The target is a BAG family molecular chaperone regulator 1-like protein from Comatulida, the feather stars, possibly just one domain of it. The site is a face of beta strands and adjoining loops, with hydrophobic side chains lying among several lysines.

Target sequence: MDLIILHCQCKHKISVDNTEGNDLTVLDLKHAAANATNVPVESQKLIFKGKSLNDPSQLLQEVGLKNGSKVMLIGKKVDIEADVNFKKIKDIEKKTADFEKKQLEIQEEIQGIQKGFLPDDLVADALKRLQKRLAVCQEEFMRLLEQLDTLSIGENHMVIRSKRKATVQVIQGRLDFNDSLDKKIIDFSQP

The starting design is a 63-residue minibinder that lays two helices against this face: PSIEEKKEIVFDVMNGLSILDFQLNEYRDGLENGSKTPEEMEELRMEIIEMAGWIIEEIEKLQ

Structure prediction before any mutation:
């Protein structure tokens, strides 16, 4: 069911659905509104045609809601910028970017060795130092993943949970890239 | 109602006034640009009345 939520001075077009599949309830609407507005379910007051929707189990059709209906939302959204977990994720993103830059420097040095820019008698030691630098990057990315995993984020903080998930995916991509660089060094070192 | 309950009612009224302001701006824009049918304008007028009624009912709880 497609609805319009008015909250503060914004319109939010939302789609209300449930995985159990049948009749939609006021509670289903509250979850969809929370995802769209960052107002927690427990803080929401929904108003339709001047009347509060007080029964979370009431069917949306029984209330008279249909596609295109406008529902007014009263409630305070979570200030995501002030959230301690959001700040921790931002710090982890910064550290991820710092070590991504170090990986790119290592990649450039590997490419230089592949092009023969280093005398042959120095190559083995240079590759060994590059492998140690890759190991430092891998250790840091693993440590950052552990920090993300230990964050205590409430189930209703969907924006912050989505931000953590996205950051995990970025770091996993950095680890995959780290493995590819290590493989290039190993392949180049093989007789 | 307690002082804390009255503070919550005032917060809800201020939130409702923000919604009402948005609805009135939408109505004014409909008058200025003709983007809405007469039926859509009447529906919006009724929505504004209903929101204002809800706000009045909340204010009445402050006594």
């Amino acid at each position: 069911m497609d609805l319009i939520i008015l909250h503060c001075q914004c319109k939010h077009k939302i789609s209300v659905d449930n995985t159990e599949g049948n009749d939609l309830t006021v509670l289903d609407l509250k979850h969809a509104a929370a995802n769209a507005t960052n107002v927690p379910v427990e803080s929401q007051k929904l108003i339709f045609k001047g009347k509060s929707l007080n029964d979370p189990s009431q069917l949306l059709q029984e209330v008279g809601l249909k596609n295109g209906s406008k529902v007014m939302l009263i409630g305070k959204k979570v200030d995501i910028e002030a959230d301690v977990n959001f700040k921790k994720i931002k710090d982890i993103e910064k550290k991820t970017a710092d070590f991504e830059k170090k990986q790119l420097e290592i990649q450039e040095e590997i490419q230089g060795i592949q092009k023969g820019f280093l005398p042959d008698d120095l190559v083995a030691d240079a590759l060994k130092r590059l492998q140690k630098r890759l190991a430092v990057c891998q250790e840091e990315f693993m440590r950052l993943l552990e920090q993300l995993d230990t964050l205590s984020i409430g189930e209703n903080h969907m924006v912050i949970r989505s931000k953590r998930k996205a950051t995990v995916q970025v770091i996993q991509g950095r680890l995959d890239f780290n493995d590819s660089l290590d493989k290039k060094i190993i392949d180049f070192s093989q007789p | 109602p307690s002082i804390e309950e009255k503070k919550e009612i005032v917060f809800d009224v201020m939130n409702g006034l923000s919604i009402l302001d948005f609805q009135l701006n939408e109505y004014r824009d409909g008058l200025e640009n003709g983007s809405k049918t007469p039926e859509e304008m009447e529906e919006l007028r009724m929505e504004i009345i209903e929101m204002a009624g809800w706000i009045i009912e909340e204010i009445e709880k402050l006594q």

All structures and binding effects here are computed, and none has been measured. Each round makes its changes to the running best, initially the starting design.

Round 1 makes N15L and I19Q in the binder's first helix, and the variant is predicted to bind more loosely. Asn15 sits against target Ile74 and hydrogen bonds to the backbone of Gly75, while Ile19 rests on target Leu6 and Met72. No reliable pose emerges, but the chemistry suggests two mismatches: leucine's side chain cannot hydrogen bond, and glutamine puts a polar group on a greasy patch. Neither change is kept.

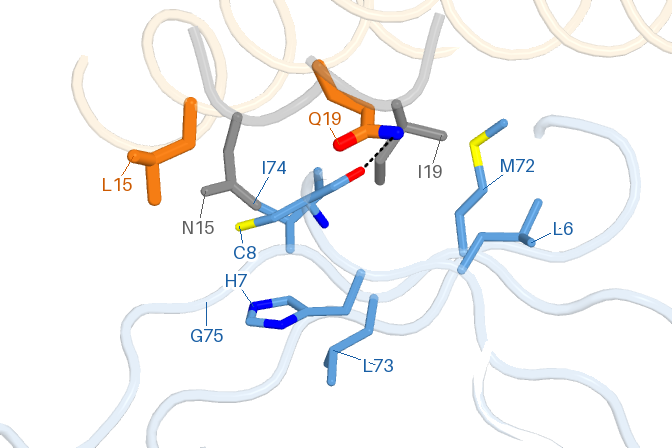
N15L and I19Q near target Leu6, Met72, Ile74 and Gly75, with old side chains in gray, new ones in orange and target residues in blue. Here and below, any dashes link polar atoms that lie close in one sampled model; the description keeps to bonds found in a majority of the models.

Round 2 tries F22Y and E50Q, and the predicted effect is very unfavorable. Phe22 lies across target Leu6, Gln9 and Lys11, and Glu50, in the second helix, leans on target Lys49. The variant cannot be placed with confidence. The added hydroxyl may fit badly, or the acid may be missed beside the lysine. Both are dropped.

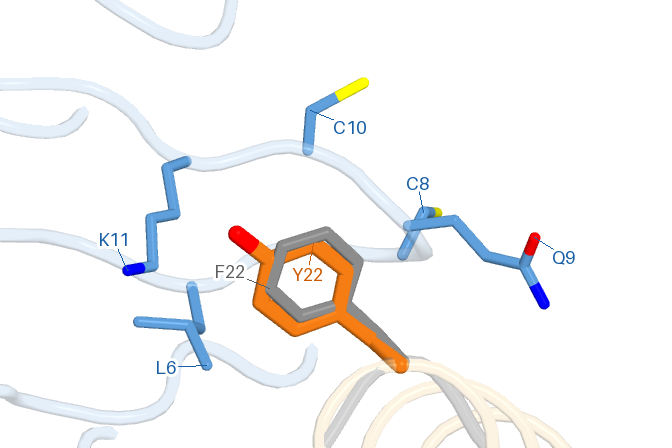
F22Y, overlaid on the earlier design's pose, beside target Leu6, Gln9 and Lys11.

With E8Q and W54K in round 3, the binder is expected to fall far below the running best, again without a dependable pose. Glu8 has no steady partner, but Trp54 covers target Ile47, Gly50 and Ile74 and hydrogen bonds to Ser52. Replacing that broad ring with a positive charge on a lysine-rich face is the likelier problem. The starting design stays.

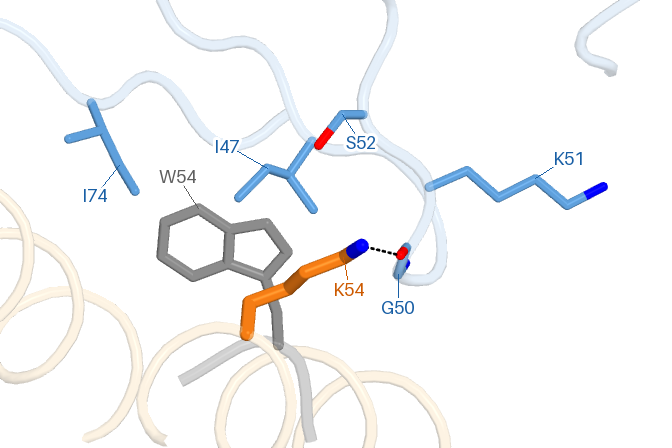
W54K beside target Ile47, Gly50, Ser52 and Ile74.

Once D12E and N15Q go in for round 4, the binder is predicted to bind more tightly. Glu12 retains the aspartate's salt bridge to target Lys45 and its contact with Ile74. Gln15 preserves the bond to the target's Gly75 backbone and now also nestles against that residue, so its extra reach may help. Although Ile19 loses target Leu6 and Asp21 loses its bond to target Gln9, this becomes the running best.

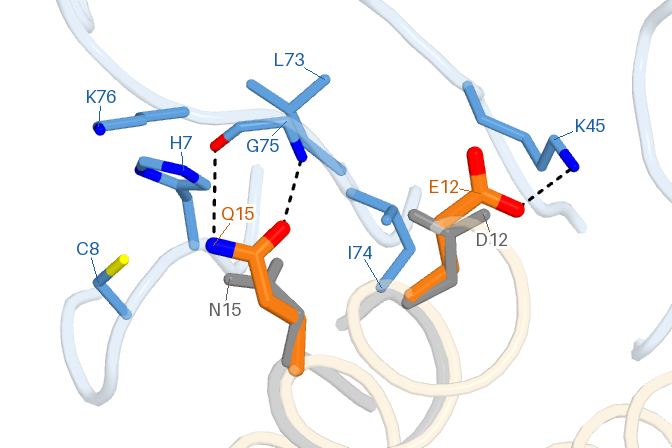
D12E and N15Q near target Lys45, Ile74 and Gly75.

Round 5 pairs E12D with M51L, and the computed effect is unfavorable. Asp12 still reaches target Lys45 and Ile74, whereas Leu51 gives up methionine's contact with target Met72. The branched leucine may be too short for that gap, and new contacts from Ile19 and Gln23 to target Leu6 apparently don't compensate. The pair is discarded.

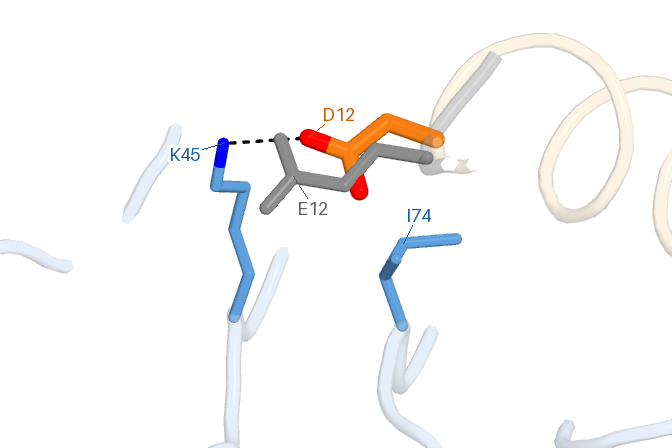
E12D beside target Lys45 and Ile74.

Round 6 assesses S18K and D21E, and the modelled binder performs like the running best. Lys18 keeps its backbone hydrogen bond to target Gln9 but lacks the one from serine's side chain, while the longer Glu21 bonds to Gln9 where aspartate only grazed it. Gln15 also loses hold of target Gly75. Gains and losses may cancel, and nothing is carried forward.

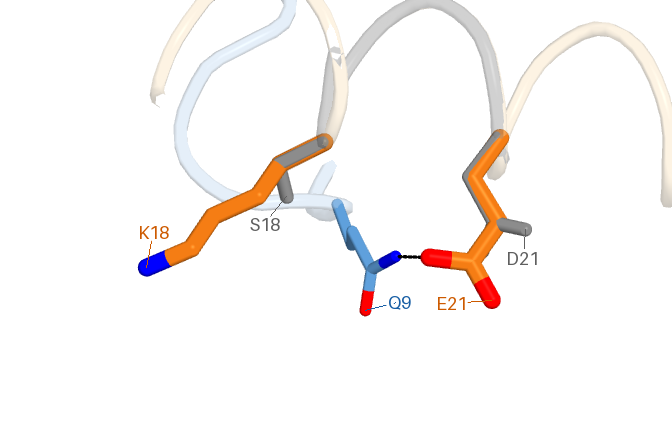
S18K and D21E beside target Gln9.

With Q15S and E26K in round 7, predicted binding loosens. Ser15 still touches target Ile74 but seems too short to reach Gly75. Lys26 replaces an acid paired with target Lys11 by a like charge, and finds no steady partner. Either loss could matter, and neither change stays.

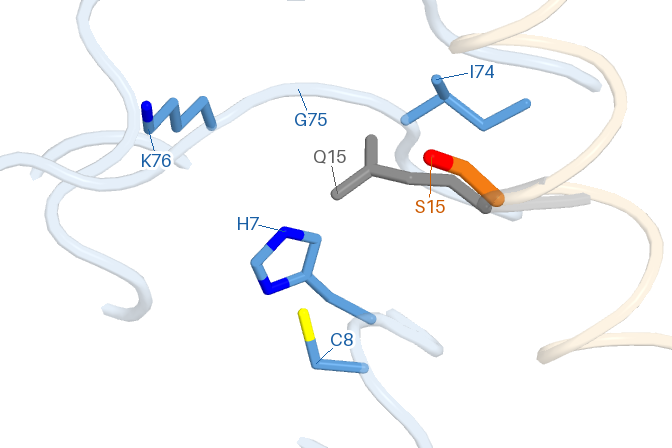
Q15S near target Ile74 and Gly75.

Round 8 brings M51F and E57R to the second helix, with a favorable predicted effect. Phe51 keeps target Met72 and extends to Ile47, plausibly filling the hydrophobic patch better. Arg57 hydrogen bonds to the backbone of target Gly50, where glutamate had no lasting contact, and Ile19 regains target Leu6. The credit can't be divided, and both changes enter the running best.

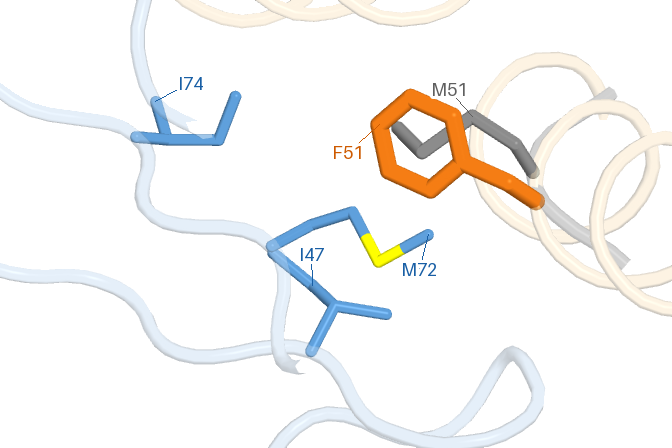
M51F beside target Ile47 and Met72.

Round 9 tests E50Q and F51A, and the variant is predicted to underperform the running best by a wide margin. Gln50 still lies against target Lys49, though without a charge to attract it. Ala51 loses target Ile47 and hardly reaches Met72, probably leaving a hollow, and Phe22 slips off target Leu6. Both are rejected.

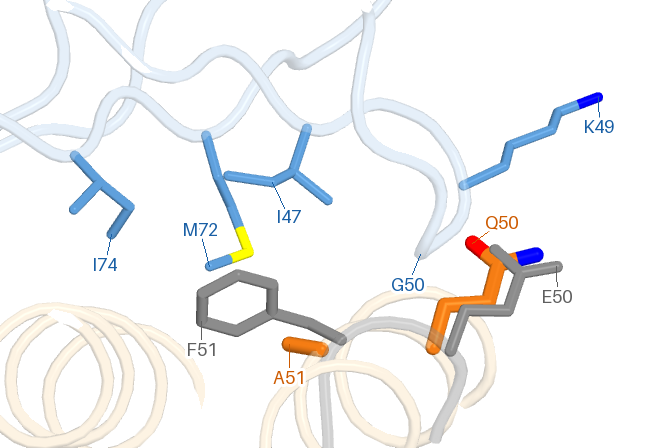
E50Q and F51A near target Ile47, Lys49 and Met72.

Once Q15N and F22N are made in round 10, the binder is expected to bind more loosely. Asn15 keeps target Ile74 and the Gly75 backbone bond but loses the snug fit against Gly75. Asn22 touches only target Gln9, abandoning Leu6 and Lys11, so a small polar group looks a poor substitute for the ring. The running best stands.

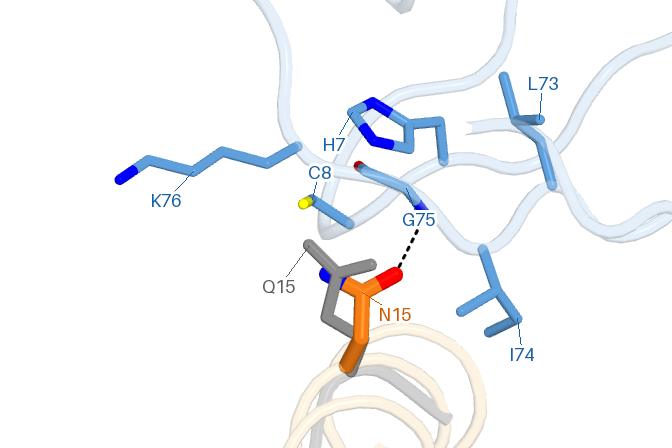
Q15N near target Ile74 and Gly75.

Round 11 shortens two acids with E12D and E50D, and the computed effect is favorable. Asp12 holds target Lys45 and Ile74 as before, Asp50 stays against target Lys49, and Glu8 gains a salt bridge to Lys45. These similar contacts don't clearly explain the improvement. Since E12D also appeared in a losing pair, acid length at position 12 may matter little. This is the new running best.

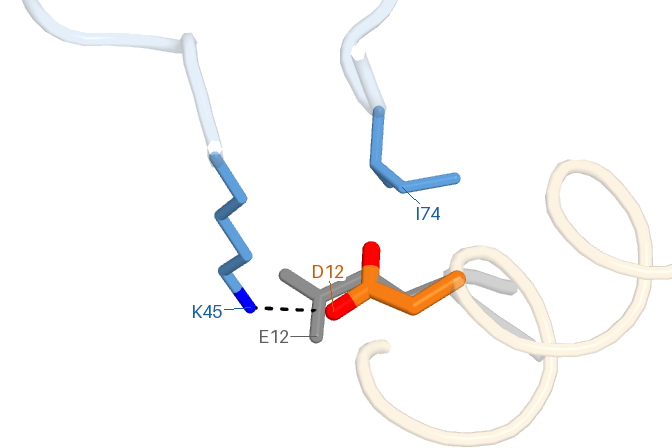
E12D next to target Lys45 and Ile74.

In round 12, F22L and F51L leave the binder far behind the running best in predicted binding. Leu22 touches target Gln9 and Cys10 but not Leu6 or Lys11, and Leu51 keeps target Met72 but not Ile47. Smaller contacts shift elsewhere, with Trp54 gaining target Met72 and Ile19 losing target His7. Removing both rings probably thins the hydrophobic core, and the variant is set aside.

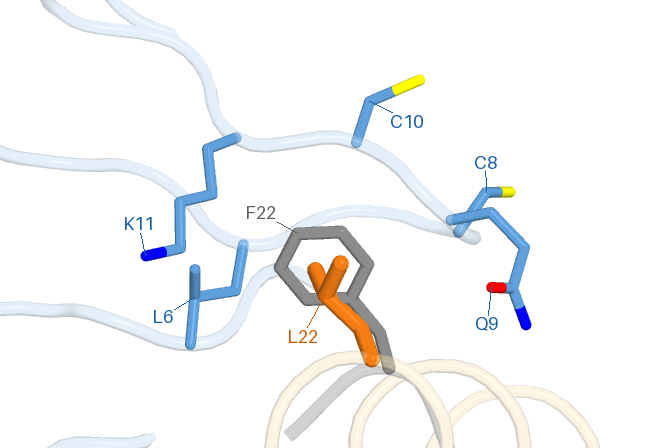
F22L among target Leu6, Gln9, Cys10 and Lys11.

With F11Y and S18F in round 13, the modelled binder holds more loosely. Tyr11 only brushes target Lys76, which phenylalanine lay against. Phe18 trades serine's hydrogen bonds to target Gln9 for packing on Cys8 and Gln9, and Gln15 loses target Gly75. The added bulk may nudge the helix out of place. Neither is kept.

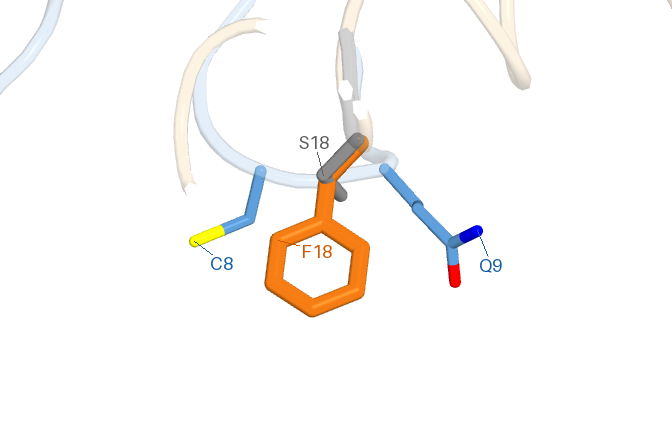
S18F beside target Cys8 and Gln9.

Round 14 combines E8Q with F22L, and the predicted effect is neutral. Gln8 forfeits the salt bridge to target Lys45, and Ser18 loses a bond to target Gln9. This time Leu22 reaches target Leu6 as well as Gln9 and Cys10. Leucine thus seems tolerable here, which points to F51L, alone or in combination, for the drop in round 12. The running best is unchanged.

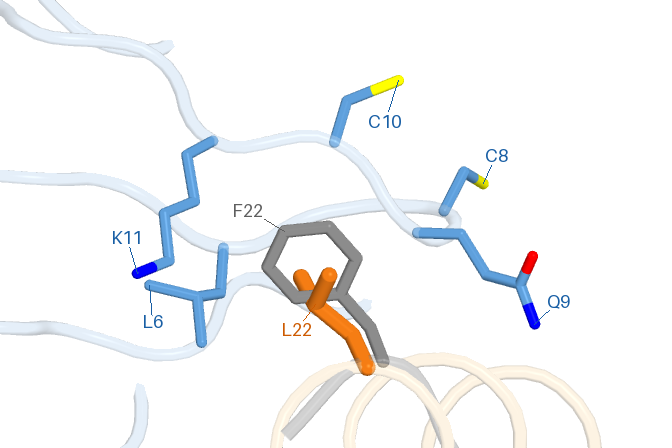
F22L near target Leu6, Gln9 and Cys10.

Round 15 assesses F22L with E47D, and the binder is predicted to match the running best. Leu22 again meets target Leu6, Gln9 and Cys10. The shorter Asp47 loses glutamate's salt bridge to target Lys70, and Gln15 packs less closely on target Gly75. That bridge appears dispensable, perhaps because water competes for it. The pair isn't carried forward.

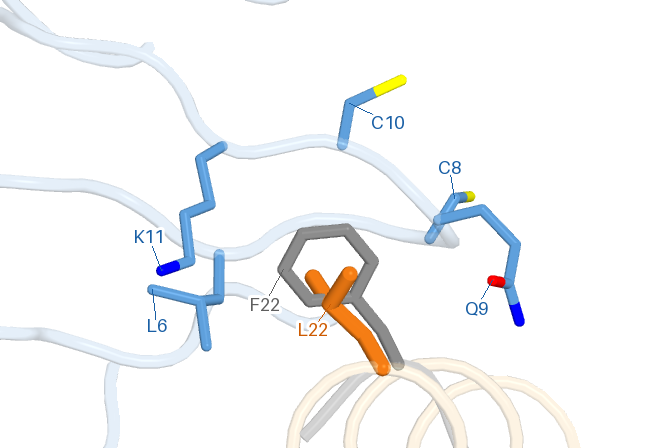
F22L alongside target Leu6, Gln9 and Cys10.

Once D12M and Q15L go in for round 16, predicted binding is much looser. Met12 still contacts target Lys45 and Ile74, and Leu15 still contacts Ile74 and Gly75, but the salt bridge and backbone hydrogen bond are gone. Glu8 also lets go of target Lys45, though Trp54 now touches it. Packing alone apparently can't replace these polar links, and both changes are dropped.

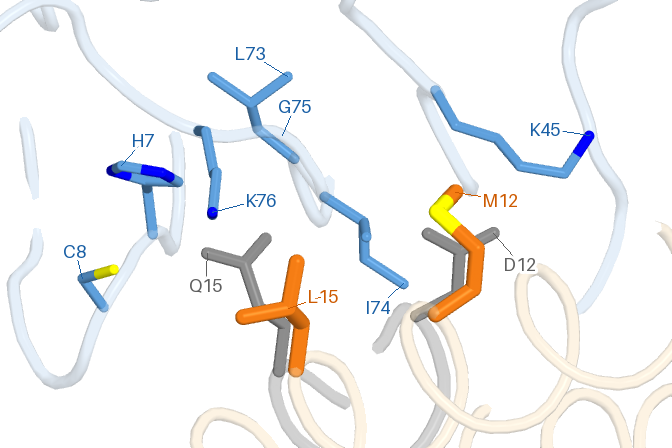
D12M and Q15L near target Lys45, Ile74 and Gly75.

Round 17 tries E8K and S18Y, with an unfavorable computed effect. Lys8 loses the bridge to target Lys45 and may repel it. Tyr18, like phenylalanine earlier, leans on target Cys8 and Gln9 in place of hydrogen bonding. Gln15 again loses target Gly75, and Phe11 leaves target Lys76, suggesting that a ring at position 18 disturbs this stretch of helix. The running best remains.

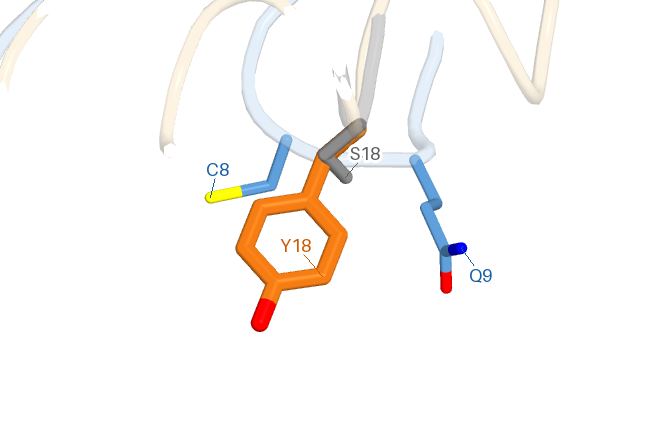
S18Y beside target Cys8 and Gln9.

Round 18 assesses G16V and E26K, and the variant is predicted to trail the running best badly, with no trustworthy pose. Gly16 sits just within reach of target Ile74, so a branched valine may not fit. Lys26 again removes the acid facing target Lys11. Neither change is kept.

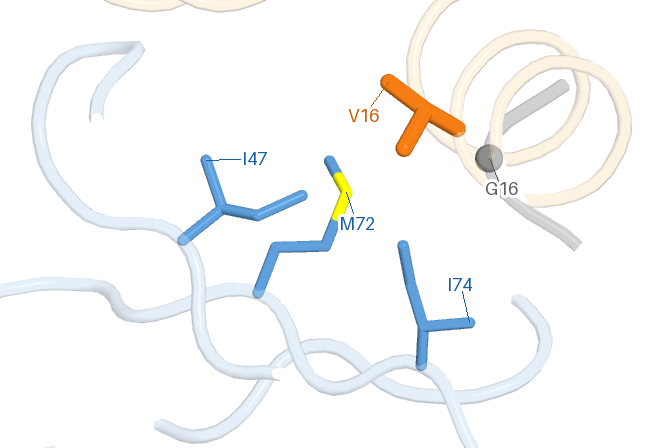
G16V near target Ile47, Met72 and Ile74.

The overall best is the round 11 design, predicted to bind far better than the start through a confidently modelled interface. It carries N15Q, E50D, M51F and E57R, with position 12 back at aspartate: PSIEEKKEIVFDVMQGLSILDFQLNEYRDGLENGSKTPEEMEELRMEIIDFAGWIIREIEKLQ

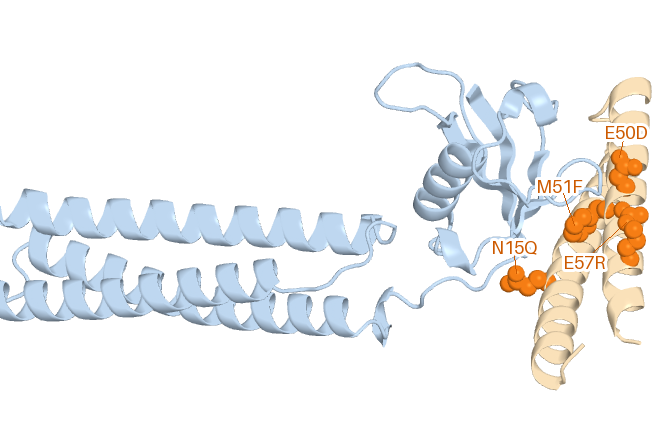
The final complex, with the target in pale blue, the binder in pale orange and side chains that differ from the start as orange spheres.

The predictions favor a hydrophobic center ringed by polar contacts, though paired changes make each position's role an inference. The center wants large aromatics at binder positions 51 and 54 over target Ile47, Met72 and Ile74, a hydrophobe at 19 on target Leu6 and Met72, and phenylalanine or leucine at 22 reaching Leu6.

Around it, they favor glutamine at 15 and arginine at 57 bonding to the backbone of target Gly75 and Gly50 respectively, with serine at 18 beside target Gln9 and phenylalanine at 11 against target Lys76. Acids at 12, 26 and 50 suit target Lys45, Lys11 and Lys49, while the salt bridges from 8 and 47 look optional. What to avoid, on these predictions, is shrinking or polarizing the central hydrophobes, removing the polar groups at 12 and 15, putting rings at 18 or bulk at 16, and aiming lysines at the target's own lysines.